# Tuning a minibinder against ribosomal protein uL22

The starting design was a 73-residue minibinder modelled against the large ribosomal subunit protein uL22 from a Poribacteria bacterium. All structures and binding outcomes here were computed, and none was checked by experiment.

Target sequence: MSARAVAKNAPLSAQKVRLVADLVRNKTVNEAVDLLHYNGNRASHIVGRLLKSAVANAEELDATEAWHEGADLDPDALFVKKIFVDEGVTMKRIRPRARGMAFRVLRRRCHITLEVDDR

Starting binder sequence: QEFYFEYDDDGNLQLTVDFRLKDGSRAELTLERDGDTYQIVIEYDDGLIIETNIPADMPEPQIRRLIRKLIDD

A model of the two together, with the target as the first chain:
């Protein structure tokens, strides 16, 4: 049993988040935390929140002996087993302007799934 | 930040708590039973929603610790 968290309506394009997802995929949690901290952009902050949720879930599953049927969770082996990004609804907004060409402001959204596991 | 569990008519835990992040922004955490799990949902000021599920048979002290970890920055 892995621990999973889902971010919905992330206010970024899927392309921007996939760059960060690729950076942390298959990294240990310790490495991922360092990479996200160093990178420091908006996508890294969002993925960092998601990672925190997944790790907290794994830690409490371990405390209840539900983690892999009671096996001890190894925090140094815990790693980002899955991270993937789905396109969300793109919201279109016509800016209120007096005249001229219609100007579209695209508000891209995405959904992010992250799973951590120690095996 | 302080919070207190409520219980629904079937004895399941419920929670709604508003909390503040280090950067001064706000978020709202809800805990509600969803079938064989509790669903935890965090909604941030910018509309980001983070969802996770835990087994409904997780003891309350572990659920409290989990929520404490999630709301602490």
């Amino acid at each position: 049993m892995s621990a999973r968290a889902v971010a919905k309506n992330a206010p970024l394009s899927a392309q921007k988040v996939r760059l960060v997802a690729d950076l942390v995929r298959n990294k240990t949690v310790n490495e991922a935390v360092d990479l996200l901290h160093y990178n420091g952009n908006r996508a890294s902050h969002i993925v960092g929140r998601l990672l925190k949720s997944a790790v907290a879930n794994a830690e409490e599953l371990d405390a209840t002996e539900a983690w892999h049927e009671g096996a001890d969770l190894d925090p140094d082996a815990l790693f980002v087993k899955k991270i993937f990004v789905d396109e969300g609804v793109t919201m279109k907004r016509i800016r209120p302007r007096a005249r001229g060409m219609a100007f579209r402001v695209l508000r891209r959204r995405c959904h992010i799934t992250l799973e951590v596991d120690d095996r | 930040q302080e919070f207190y569990f409520e219980y629904d008519d079937d004895g399941n835990l419920q929670l709604t708590v508003d909390f503040r992040l280090k950067d001064g922004s706000r978020a709202e955490l809800t805990l509600e039973r969803d079938g064989d799990t509790y669903q935890i949902v965090i909604e941030y000021d910018d509309g980001l929603i983070i969802e996770t599920n835990i087994p409904a048979d997780m003891p309350e002290p572990q659920i409290r610790r989990l929520i404490r970890k999630l709301i602490d920055d």

The binder's fifth strand paired with a target strand, with backbone hydrogen bonds from I49 to target K8 and from E51 to target V6. Its L48, I50 and T52 side chains covered target A10, A7 and A5, respectively. Alongside, the binder's helix lay against a target helix, placing L66 on target A56 and E60, while R65 and K69 formed salt bridges to that same glutamate. This design served as the first lead.

## Round 1: L66A

With L66A, the design was expected to be a much weaker binder, and the lead was kept. The leucine had rested against target A56 and E60, but the variant could not be placed reliably. Alanine's lone methyl group probably left a gap between the helices.

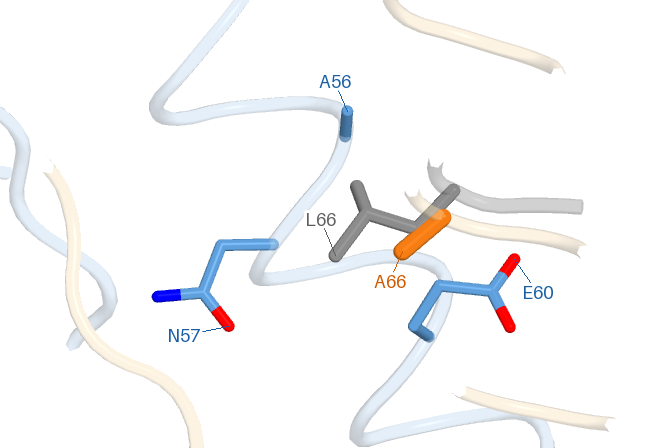
L66A is shown near target A56, N57 and E60, with the old side chain gray, the new one orange and target residues blue. Dashes in these pictures mark polar contacts in a single prediction; the discussion ignores those that don't recur across predictions.

## Round 2: E51M, R65F, L66I and L70I

Combining E51M, R65F, L66I and L70I also gave a far weaker predicted binder, which was discarded. No dependable binding geometry emerged. Methionine and phenylalanine could not reproduce the salt bridges from E51 to target K8 and from R65 to target E60. The isoleucines, which branch close to the backbone, may have fitted less well than leucine against target A56 and S53. No single substitution could be blamed.

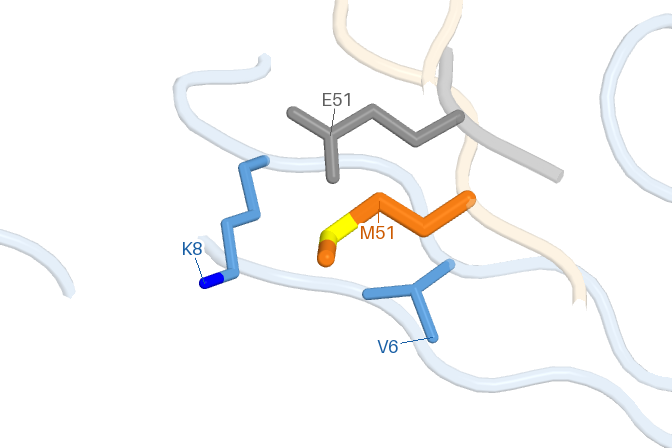
E51M is shown with target V6 and K8.

## Round 3: L48I

L48I was expected to weaken binding and was not adopted. Leucine had contacted target A10 and I46, whereas isoleucine kept I46 but traded A10 for P11. Binder D46 gained a salt bridge to target R49, apparently too little to compensate. Because the two side chains are isomers, the result suggested that shape mattered here as well as hydrophobicity.

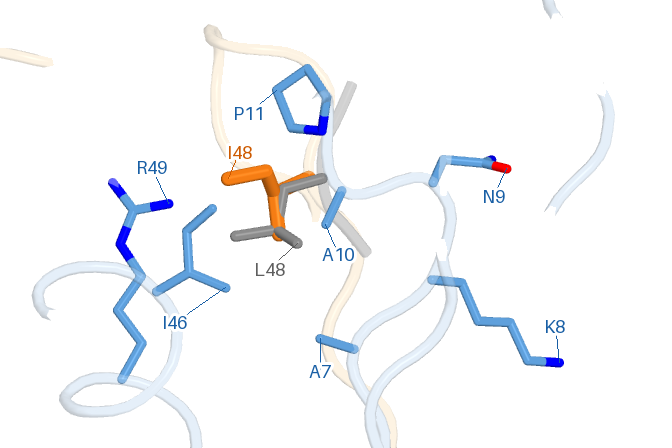
L48I is shown among target A10, P11, I46 and neighbouring residues.

## Round 4: Y44Q and P55L

A much weaker binder was predicted for Y44Q with P55L, so the lead stood. Binder Y44 had leaned on target R49 and P55 on target L61, but the variant's position was uncertain. Losing either the tyrosine's flat surface or the proline's backbone restraint could have been responsible.

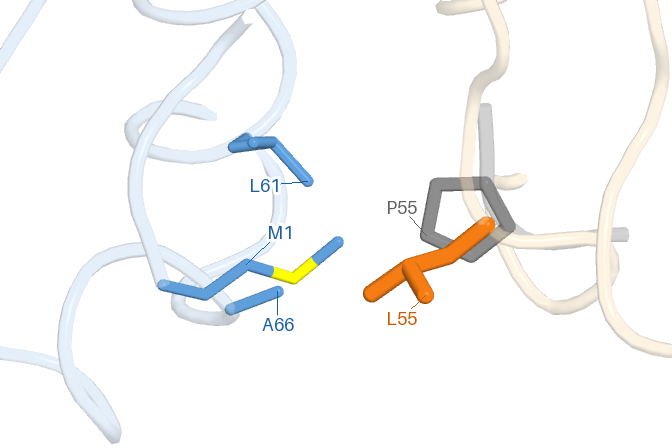
P55L is shown with target M1, L61 and A66.

## Round 5: E43Y and I49E

The design carrying E43Y and I49E was expected to be a stronger binder and became the current lead. Position 43 had no persistent target contact before or after, and E49 kept the backbone hydrogen bond to target K8. Elsewhere, binder D46 gained a backbone hydrogen bond with target R109, while E51 lost its packing against target K8 but retained the salt bridge. Glutamate may have suited the basic surroundings, although the contacts did not clearly explain the gain.

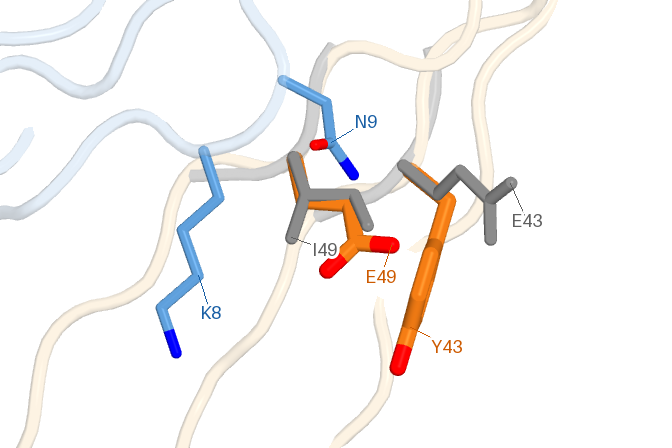
I49E and E43Y are shown with target K8 and N9.

## Round 6: Q62H

Q62H strengthened predicted binding and was carried forward. In the binder's helix, glutamine had contacted only target T64. Histidine kept that contact, reached target A63 and formed a hydrogen bond to target E60. Its ring offers both a flat face and polar nitrogens, which plausibly suited this mixture of small side chains and a carboxylate.

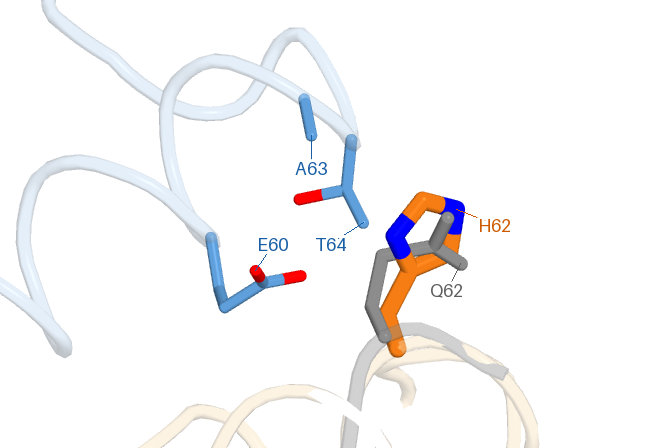
Q62H is shown beside target E60, A63 and T64.

## Round 7: D45E, T52V, N53R and D73I

Together, D45E, T52V, N53R and D73I yielded a design expected to be a stronger binder, and it took over as the current lead. Binder T52 had hydrogen-bonded to target N57 and the backbone of target R4. Valine gave up those bonds, kept the contact with target A5 and nestled against target S53 and N57. At the binder's terminus, D73 had only grazed target K52, whereas isoleucine lay across target R49, K52 and S53.

Binder R53 preserved the backbone hydrogen bond to target N57, E45 made no lasting contact, and D72 lost its backbone bond to target K52. Added nonpolar packing was a plausible source of the gain, but no substitution was tested alone.

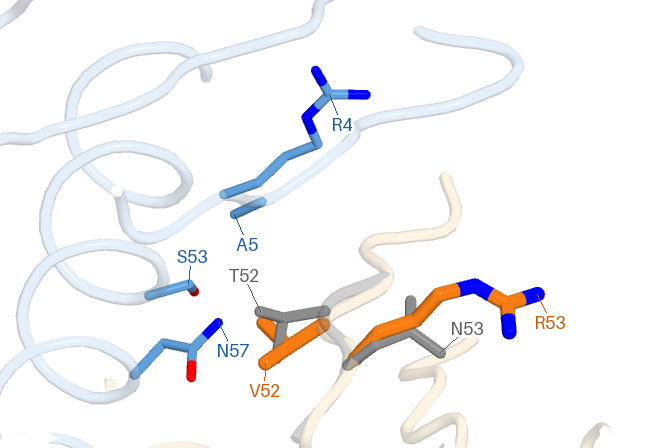
T52V and N53R are shown with target R4, A5, S53 and N57.

## Round 8: R65K

R65K left predicted binding about the same, and arginine was retained. Lysine still lay against target E60 but no longer formed the salt bridge, while binder M58 picked up a contact with target L61. The bridge seemed dispensable, perhaps because binder H62 and K69 also engaged that glutamate.

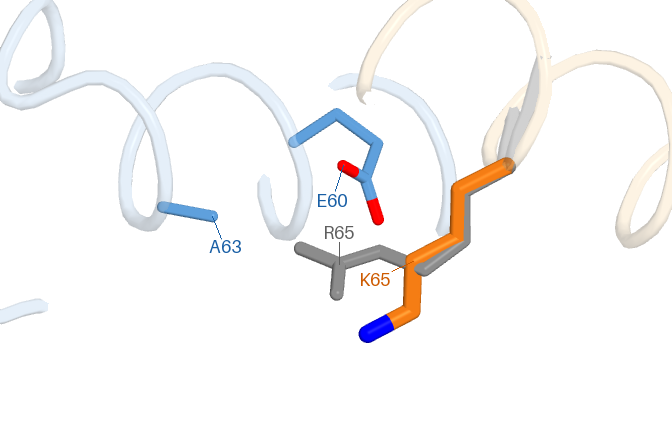
R65K is shown with target E60 and A63.

## Round 9: D46E and G47Q

The variant with D46E and G47Q was expected to bind about as well as the current lead and did not replace it. The longer E46 preserved the salt bridge to target R42 and the backbone bond with target R109, and also reached target P11. Like the glycine before it, Q47 only skimmed the target. Binder V52 lost contact with target S53, so small gains and losses may have cancelled.

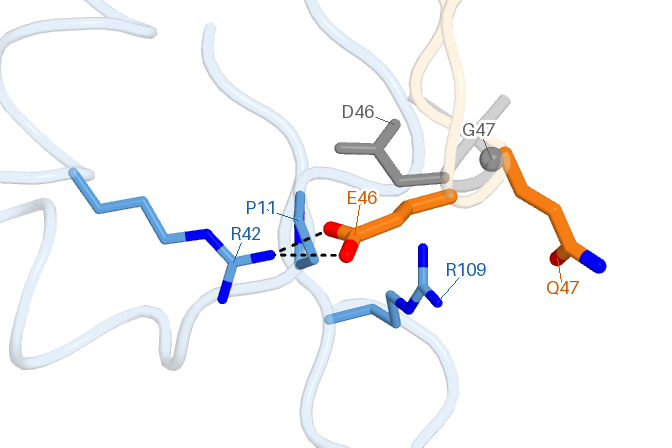
D46E and G47Q are shown near target P11, R42 and R109.

## Round 10: E49D and I50M

Pairing E49D with I50M produced a weaker predicted binder, which was set aside. Aspartate maintained the strand pairing and added a salt bridge to target R95. Methionine stayed against target R49 but exchanged target A7 for L50, with binder L48 now reaching A7. Binder D46 lost its bridge to target R42, and V52 drew away from target S53. A flexible methionine may have seated the strand less well than isoleucine, though the two substitutions were not separated.

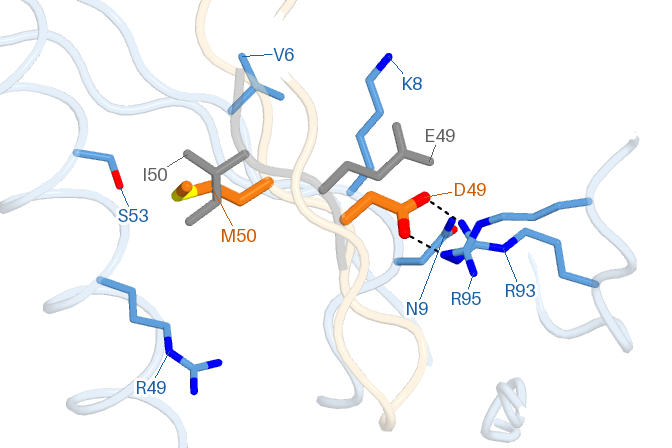
I50M and E49D are shown with target residues including K8, R49 and R95.

## Round 11: Y44W, L48Q, I50F and E51Y

Y44W, L48Q, I50F and E51Y were together expected to make a far weaker binder, and none was kept. The variant had no trustworthy placement. Glutamine put a polar group where leucine had met target A10 and I46, and tyrosine removed the charge that had paired with target K8. The bulkier residues at binder positions 44 and 50 may also have crowded the surface around target R49 and A7.

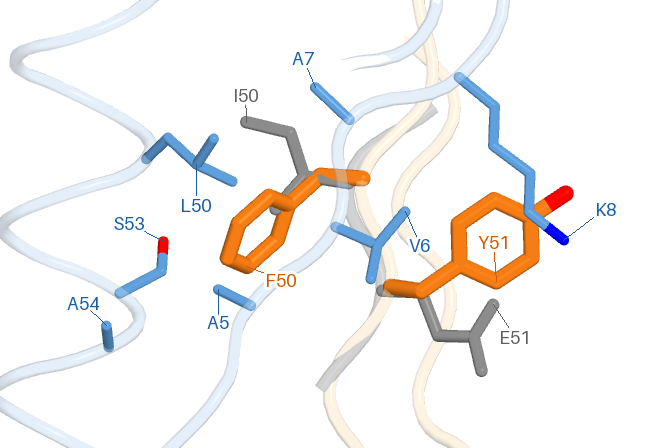
I50F and E51Y, in the variant laid onto the earlier design's pose, are shown near target V6, A7, K8 and L50.

## Round 12: Y44L, L48I, E49Y and E51K

Predicted binding fell sharply with Y44L, L48I, E49Y and E51K, leaving the current lead in place. Again the binding geometry was unresolved. The set included L48I, already unfavorable alone, and removed the aromatic ring beside target R49. It also stripped the strand of its glutamates and put a lysine where E51 had paired with target K8, potentially turning attraction into repulsion.

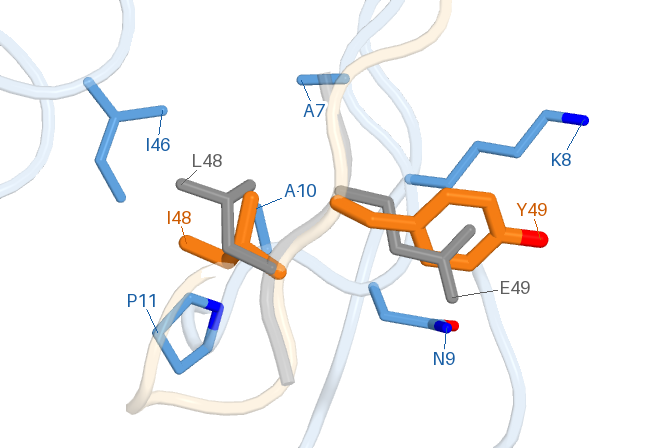
L48I and E49Y, in the variant laid onto the earlier design's pose, are shown near target K8, A10, P11 and I46.

## Round 13: L48A, E49D, R53L and P55W

The combination of L48A, E49D, R53L and P55W was expected to be a much weaker binder and was dropped. With no reliable model of the complex, the cause could only be inferred. Alanine probably could not fill the space by target A10 and I46, and tryptophan replaced a compact proline beside target L61. Positions 49 and 53 had bonded through their backbones, making their side-chain changes less obvious suspects.

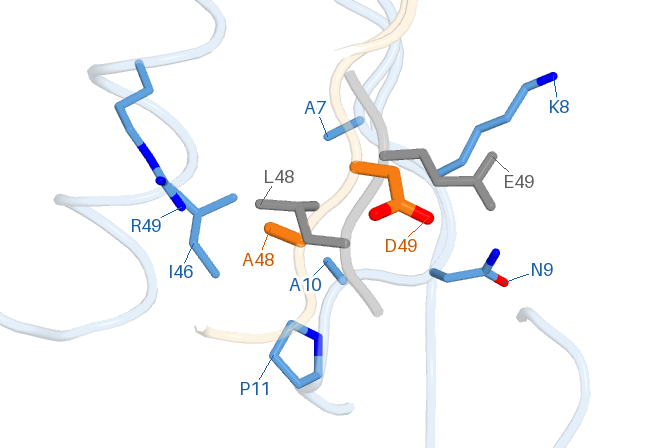
L48A and E49D are shown among target K8, A10, P11 and I46.

## Round 14: L21A and D57T

L21A with D57T made no appreciable difference to expected binding, so the current lead stayed. Binder position 21 only brushed target R49 as either leucine or alanine, and position 57 had no sustained contact in either form. Binder M58 again reached target L61, without evident benefit.

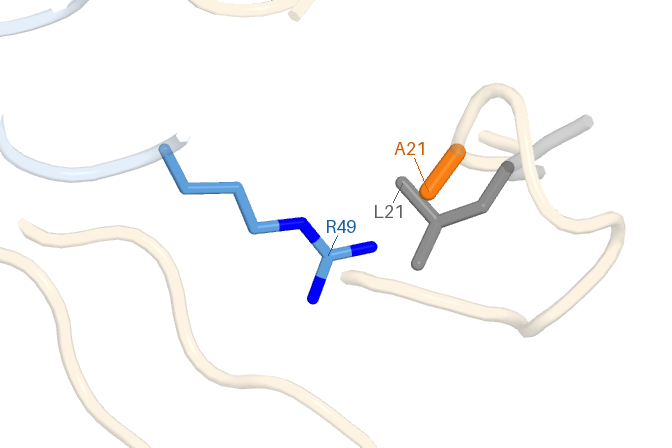
L21A is shown with target R49.

## Round 15: E49Q, I54L, R65V and L66A

A weaker binder was expected from E49Q, I54L, R65V and L66A, and the set was not adopted. Binder Q49 kept the backbone bond to target K8, and position 54 remained marginal. V65 and A66 both touched target E60, but the former lost the salt bridge and the latter no longer reached target A56. Binder V52 and P59 also lost contact with target N57 and T64, respectively. The alanine's shorter reach fitted the explanation from round 1, although this time the complex could still be modelled.

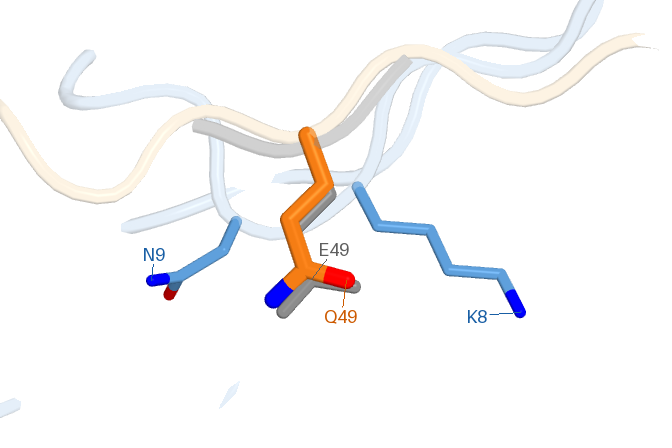
E49Q is shown with target K8 and N9.

## Round 16: N12D, Q14V, I54V and R68Q

With N12D, Q14V, I54V and R68Q, the design was expected to be neither a stronger nor a weaker binder, and it was not taken forward. Binder positions 12, 14 and 68 had no consistent target contacts before or after. Position 54 stayed at the fringe of target N57, so shortening it probably cost little.

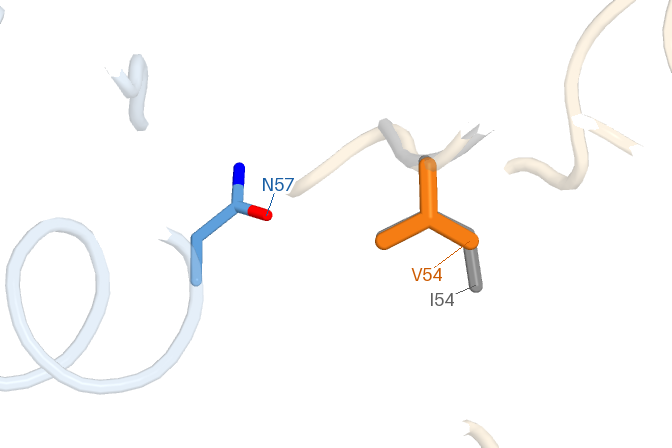
I54V is shown next to target N57.

## Round 17: D46Y

Expected binding was essentially unchanged by D46Y, and aspartate was kept. Tyrosine lost the salt bridge to target R42 but preserved the backbone hydrogen bond with target R109. This loop position therefore seemed not to need a negative charge, which also made the lost bridge a less likely explanation for round 10.

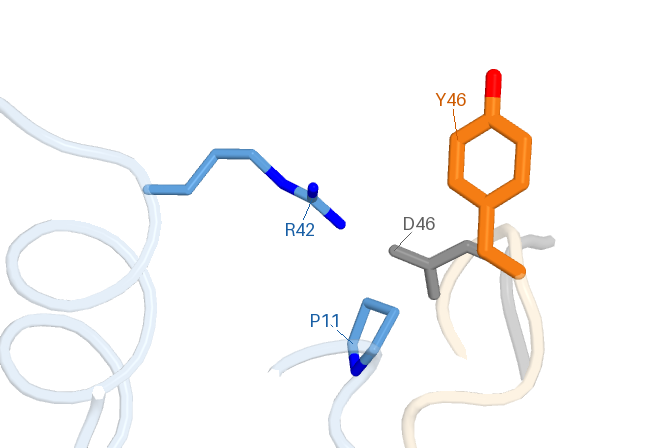
D46Y is shown with target P11 and R42.

## Round 18: E6G, I54V, I67V and I71M

E6G, I54V, I67V and I71M gave a comparable predicted binder, and the current lead was retained. Binder positions 6, 67 and 71 made no regular target contacts in either design, and V54 only glanced off target N57. The return of the contact between binder M58 and target L61 again brought no clear advantage.

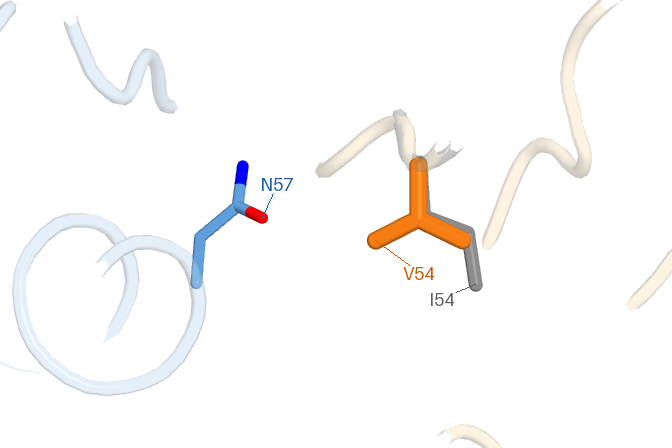
I54V is shown with target N57.

## What the target wants from a binder

The best design came from round 7 and carried E43Y, D45E, I49E, T52V, N53R, Q62H and D73I. Its interface was modelled with confidence, and it was expected to be a far stronger binder than the starting design.

Final binder sequence: QEFYFEYDDDGNLQLTVDFRLKDGSRAELTLERDGDTYQIVIYYEDGLEIEVRIPADMPEPHIRRLIRKLIDI

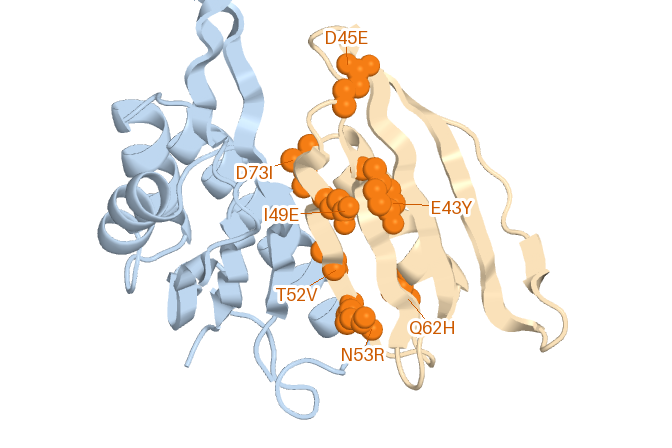
The whole final complex is shown with the target pale blue, the binder pale orange and side chains that differ from the start as orange spheres.

The predictions favored a binder strand paired with target V6 and K8, beside a well-packed helix. Single substitutions gave the clearest support for binder L48 against target A10 and I46, L66 against target A56 and E60, and H62 against target E60, A63 and T64. Grouped substitutions suggested branched nonpolar residues at binder positions 50, 52 and 73, and glutamates at 49 and 51. They also argued, less directly, for keeping Y44 and P55.

The salt bridges from binder positions 46 and 65 could each be lost with little predicted cost, and peripheral changes achieved little. The predictions disfavored shrinking L66, reshaping L48, and sets of substitutions that loaded the pairing strand with aromatic residues or removed its negative charge.